The target was the RWD domain of the mouse E3 ubiquitin-protein ligase RNF25.

Target sequence: SEVEVLESIYLDELQVMKGNGRSPWEIFITLHPATAEVQDSQFVCFTLVLRIPVQYPHEVPQISIRNPRGLSDEQIHKISQALGHVAKEGLGTAMLYELIEKGKEILTDN

Starting nanobody sequence: EVQLVESGGGVVQPGGSLRLSCAASGFTFSFYHLYWYRQAAGIERELIAAINRNGPASYVDSVKGRFTISRDNSENTMYLQMNSLRAEDTGLYYCARLGMSIRDWEVTFSIDSWGQGTLVTVSS

The two are predicted to dock like this:
């Protein structure tokens, strides 16, 4: 149900690999700054991968950053820390939208 | 050294109550989210309750309404109040600490410390 809402928000930007009772669902979305129209920011992106465990939201999603462009290792580490914090503090609640939007926010601010 | 030590297990009749404790040492208790897991014979450990470092709690459906997880950061102790116990609640109960690691652009959440467990037996 949460994933269905995300699909309606992000449409074809979001890729979903459905899980079953034994394997997790995975969500893939490539994130750009909200100001991607600005010349410098249109070269900055990464793909956010969220692996949603069977017991979610009682268990926290695993977070992967893939295919980063225009980002230093230090910046990627800071993004990972920020997203990890959001996920950790969201334990017990629906958090996927917040994770995606935080990723966009961080890219916009950098 | 990180230590988690459970206590309070025992034998109880169906419908009864028990209160488990998890005494923690070797780390800053208030920084960590904590879990209770249980393991019945022949089954993998299963998560039953989680408590955020700031206090909010969540429960799997099978224990919701019957079990209450809590923590006392001043005493470095987590608790599980178990009410309306059933035969299927029989098992070894573990407290666990949630860890986070970041490696190679991966944020991984996993249990990084377990207690030794305390046995709960529900039988008539």

All structures and binding effects were computed rather than measured, and may be mistaken.

Trp105Tyr (numbered sequentially along the chain) yielded a binder predicted to grip the target about as firmly as the starting design, which remained the current lead. In CDR3, tryptophan had made a backbone hydrogen bond with target Ile65 and rested against Ile65, Pro68 and Ile76. Tyrosine kept all but the Ile65 packing, suggesting that a smaller aromatic ring could serve.

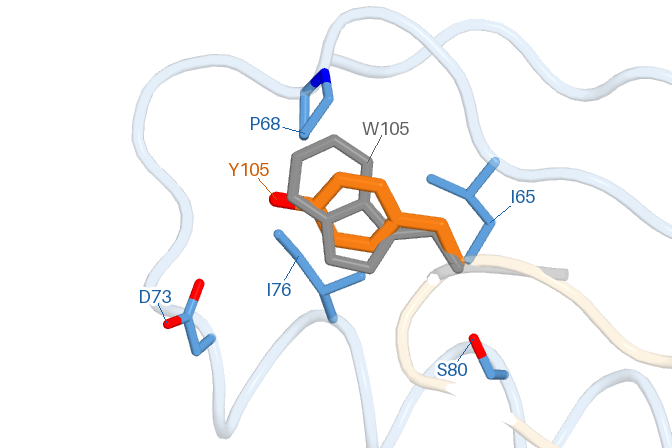
Trp105Tyr near target Ile65, Pro68 and Ile76, with the old side chain gray, the new one orange and target residues blue. The close-ups each come from a single predicted structure, whose polar contacts are dashed; the text goes by what most predictions agree on, which may be fewer bonds.

Carrying His33Glu+Phe109Glu, the binder was impaired in predicted binding. His33 in CDR1 had contacted target Lys88 and Leu91, while Phe109 in CDR3 had covered target Val60, Gly84, Ala87 and Lys88. The mutant could not be placed reliably. A charge on that largely nonpolar patch was probably costly, but neither mutation was tested alone.

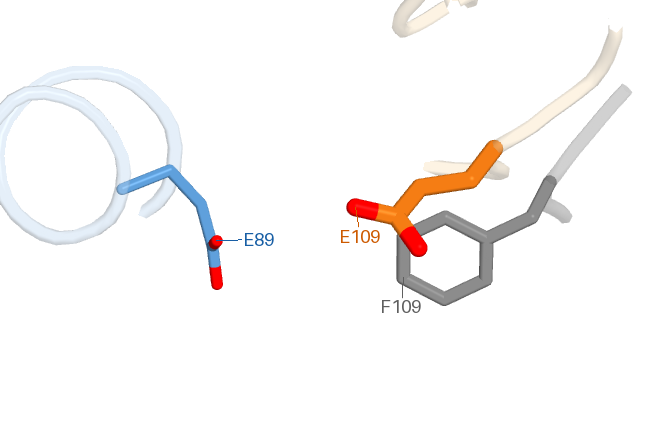
Phe109Glu with target Glu89, the old binder superimposed on the new pose.

On the next prediction, Thr108Gln+Phe109Trp made binding weaker. Glutamine gave up threonine's faint contact with target Gln62. Tryptophan covered the same patch as phenylalanine and added a hydrogen bond to the target's Pro61 backbone, but binder Tyr35 and Glu106 lost hydrogen bonds. The larger ring may have shifted the fit, although glutamine could share the blame.

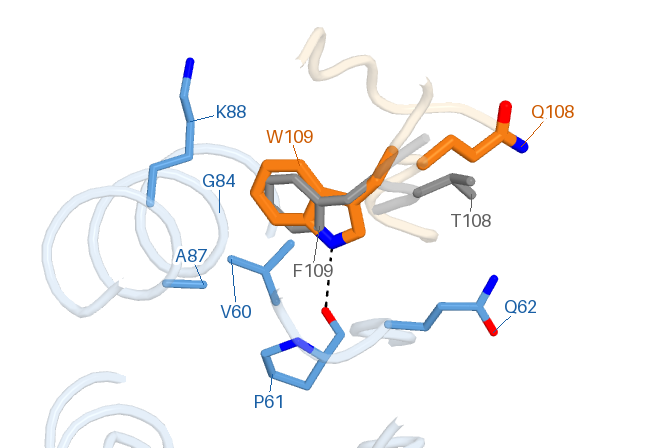
Thr108Gln+Phe109Trp near target Val60, Pro61, Gln62 and Lys88.

For Ile102Asn+Phe109Gln, the computed result was a large setback. Ile102 in CDR3 had lain against Ser80 and Gln81 on a target helix. With both it and Phe109 replaced by polar amides, no dependable pose emerged, plausibly because too much hydrophobic surface had gone.

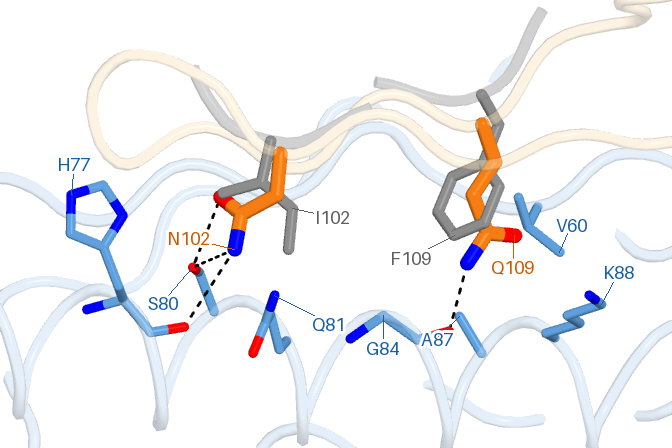
Ile102Asn+Phe109Gln with target Val60, Ser80, Gln81 and Gly84.

Glu106Arg gave a binder expected to hold the target slightly less firmly than the current lead. This CDR3 glutamate had formed a salt bridge with target Arg51. Arginine kept the hydrogen bond to target Ser64 and reached Gln62, but lost the bridge and approached target Arg66. Mild repulsion between like charges may have contributed.

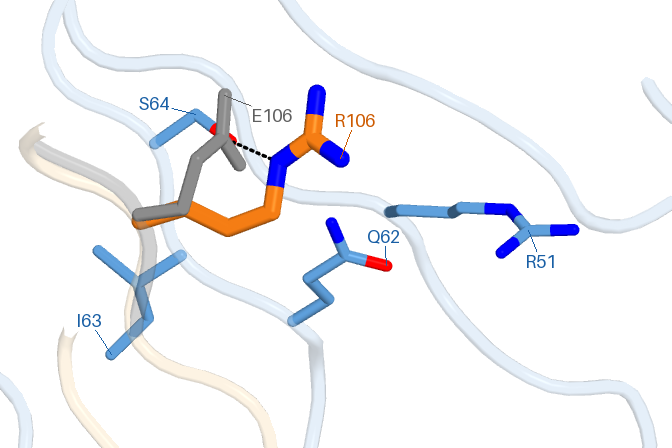
Glu106Arg near target Arg51, Gln62 and Ser64.

With Trp105Leu, modelled binding was impaired. Leucine preserved the backbone hydrogen bond and the packing against target Ile65 and Ile76, but no longer reached Pro68. New contacts elsewhere, including a hydrogen bond from binder Tyr37 to target Glu59, did not compensate. Comparison with tyrosine suggested that a broad ring suited this surface better than a branched aliphatic chain.

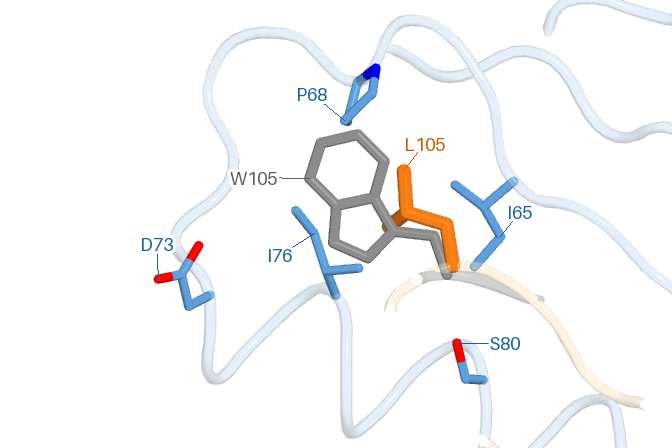
Trp105Leu near target Ile65, Pro68 and Ile76.

By prediction, Arg53Asn left binding about the same. The shorter CDR2 side chain lost a salt bridge with target Glu89 and only grazed that residue, while binder Tyr37 gained a hydrogen bond to target Glu59. The bridge may have been worth little, as is common where water competes for charged groups.

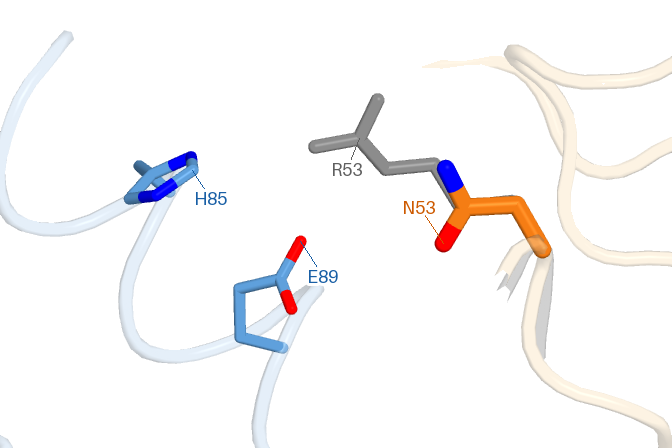
Arg53Asn near target His85 and Glu89.

Arg53Asn+Ile102Thr amounted to a predicted setback, and the mutant had no reliable pose. Since Arg53Asn alone had been neutral, suspicion fell on Ile102Thr. The smaller, more polar threonine probably could not replace isoleucine against target Ser80 and Gln81.

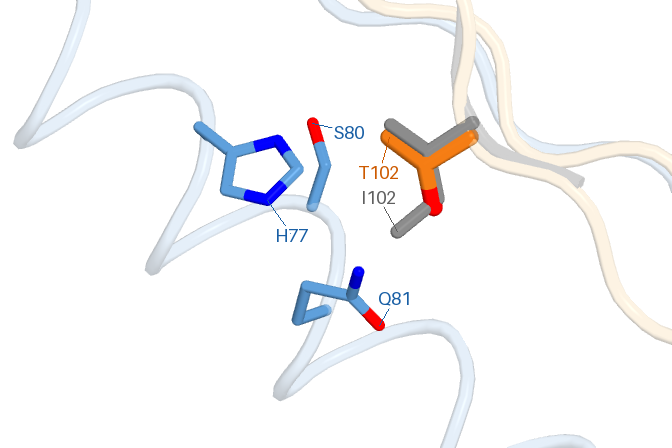
Ile102Thr with target His77, Ser80 and Gln81.

Asn54Arg produced a binder modelled to grip about as firmly as the current lead. This CDR2 position exchanged a hydrogen bond to target Glu89 for a salt bridge. Elsewhere, binder Ala50 met target Leu91, and binder Glu106 lost its hydrogen bond to target Ser64. Gains and losses apparently balanced.

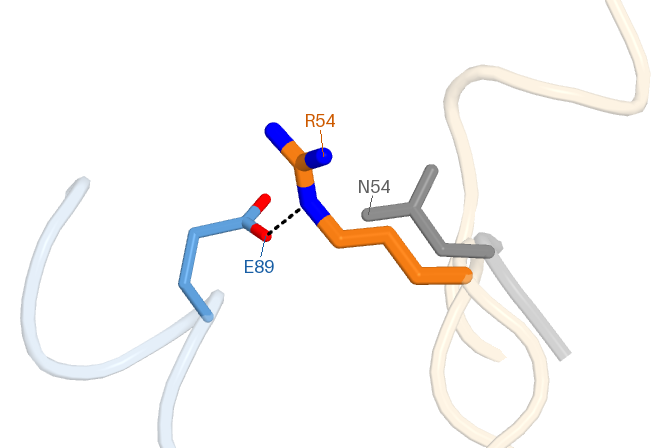
Asn54Arg near target Glu89.

Carrying His33Ala+Asn54Arg, the binder was greatly improved in predicted binding and became the current lead. Arg54 again paired with target Glu89. Alanine surrendered histidine's packing and its hydrogen bond to the target's Lys88 backbone, merely brushing Leu91. However, binder Asn52 now bonded to that backbone, and binder Met100 and Ala50 settled against target Lys88 and Leu91, respectively. Because Asn54Arg alone had been neutral, His33Ala appeared decisive, at least alongside it. Removing the bulky ring may have let its neighbors fit better.

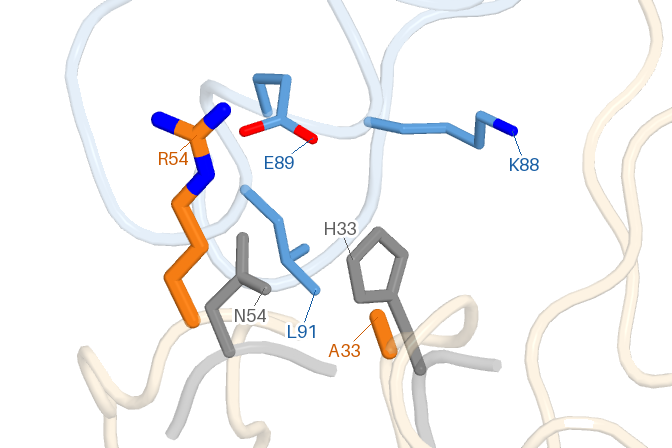
His33Ala+Asn54Arg near target Lys88, Glu89 and Leu91.

As computed against this new lead, Arg54Lys+Trp105Tyr made binding essentially no different and was not kept. Lysine maintained the salt bridge with target Glu89. Tyrosine retained tryptophan's contacts and added a hydrogen bond to target Asp73. Preserving the positive charge and the aromatic ring probably explained the tolerance.

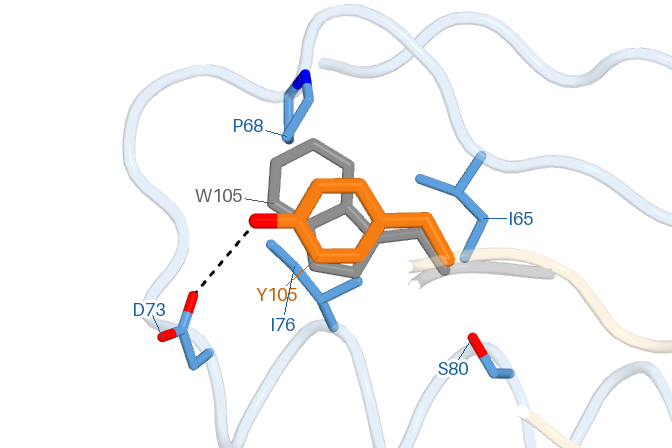
Trp105Tyr near target Ile65, Pro68, Asp73 and Ile76.

The prediction for Trp105Tyr+Thr108Lys was a setback. Tyrosine lay against target Ile65 and Arg66, leaving Pro68 and Ile76, while binder Ile102 lost target His77 and binder Glu106 lost its hydrogen bond to target Ser64. Tyrosine's earlier neutrality implicated Thr108Lys. Yet lysine, like threonine, only skimmed target Gln62, so its own contacts did not explain the decline.

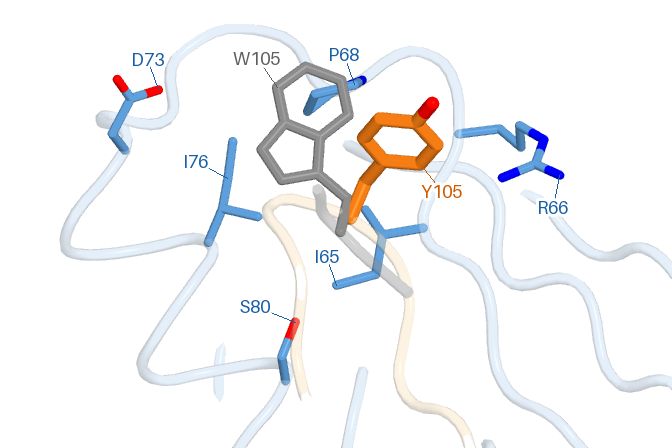
Trp105Tyr with target Ile65, Arg66, Pro68 and Ile76.

Ala33Pro yielded a binder predicted to grip more firmly, and it became the current lead. Where alanine had scarcely reached target Leu91, proline nestled against both Lys88 and Leu91. Binder Asn52 traded its hydrogen bond to the target's Lys88 backbone for one to the Leu91 backbone. Proline's compact ring plausibly restored packing without histidine's bulk, and may also have stiffened CDR1.

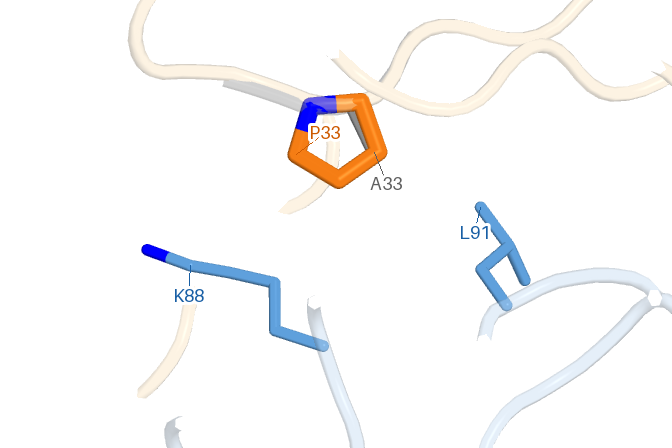
Ala33Pro near target Lys88 and Leu91.

With Trp105Tyr added to this lead, predicted binding was about unchanged, and the mutant was set aside. Tyrosine kept the backbone hydrogen bond and the contact with target Ile76, exchanged packing on Pro68 for Ile65, and bonded to Asp73. The polar contact perhaps offset the smaller ring.

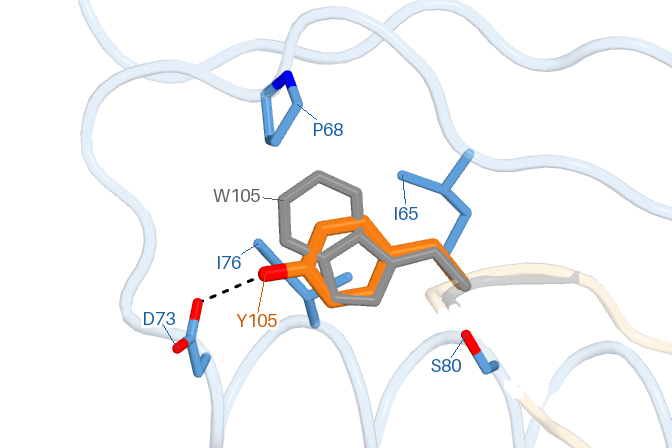
Trp105Tyr beside target Ile65, Pro68, Asp73 and Ile76.

In the model, Pro56Arg+Trp105Tyr made binding slightly stronger, and both mutations passed into the current lead. Tyrosine behaved as in the preceding mutant, which pointed to Pro56Arg for the small gain. In CDR2, proline had made no consistent contact, whereas arginine lightly touched target Glu89, Gly90, Leu91 and Thr93. Attraction to Glu89 may have helped, though these contacts were tenuous and binder Asn52 lost its bond to target Leu91.

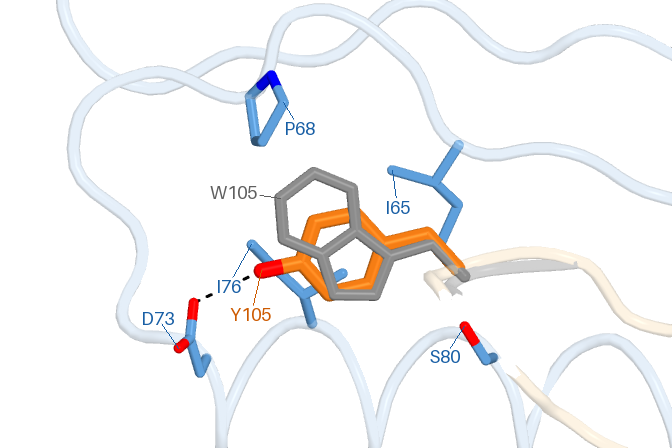
Trp105Tyr with target Ile65, Asp73 and Ile76.

Phe31Asp came out as a neutral change in predicted binding and was not adopted. Both side chains at this CDR1 position only grazed target Lys88, which probably explained why such different chemistry mattered so little.

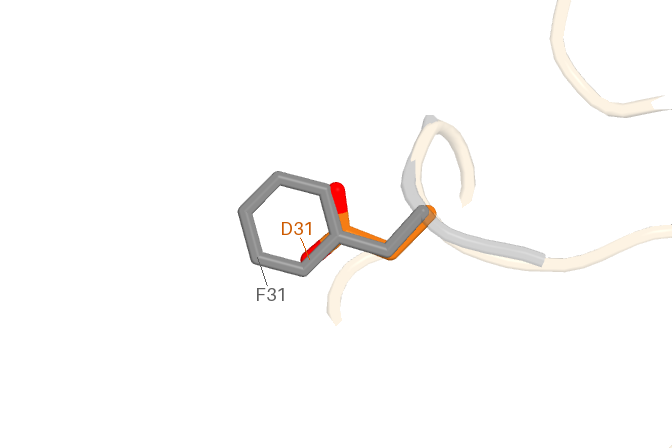
Phe31Asp, with no target residue close enough to be drawn.

The best design overall carried His33Pro+Asn54Arg+Pro56Arg+Trp105Tyr. It was predicted to bind far better than the starting nanobody, with a confidently modelled interface.

Final sequence: EVQLVESGGGVVQPGGSLRLSCAASGFTFSFYPLYWYRQAAGIERELIAAINRRGRASYVDSVKGRFTISRDNSENTMYLQMNSLRAEDTGLYYCARLGMSIRDYEVTFSIDSWGQGTLVTVSS

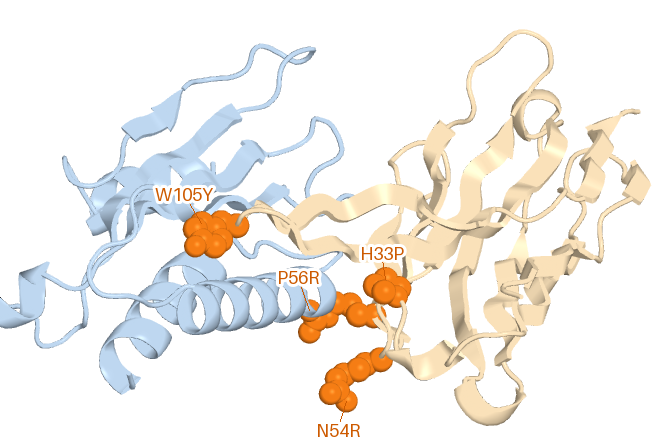
The whole final complex, with the target pale blue, the binder pale orange and side chains that differ from the start as orange spheres.

Overall, the predictions favored a CDR3 that paired its backbone with the target's strand, binder position 105 with Ile65 and Val107 with Ile63, while hydrophobic Met100, Ile102 and Phe109 covered the target's helix. Binder position 105 did best with an aromatic ring, either tryptophan or tyrosine, and position 106 mildly preferred glutamate to arginine. Position 33 favored a compact nonpolar residue against target Lys88 and Leu91, with proline ahead of alanine. Positive CDR2 side chains suited the area around target Glu89, although individual salt bridges seemed to count for little. The predictions argued against leucine at binder position 105 and, on the evidence of combined mutations only, against polar residues at 102 or 109, tryptophan at 109, glutamate at 33, and glutamine or lysine at 108.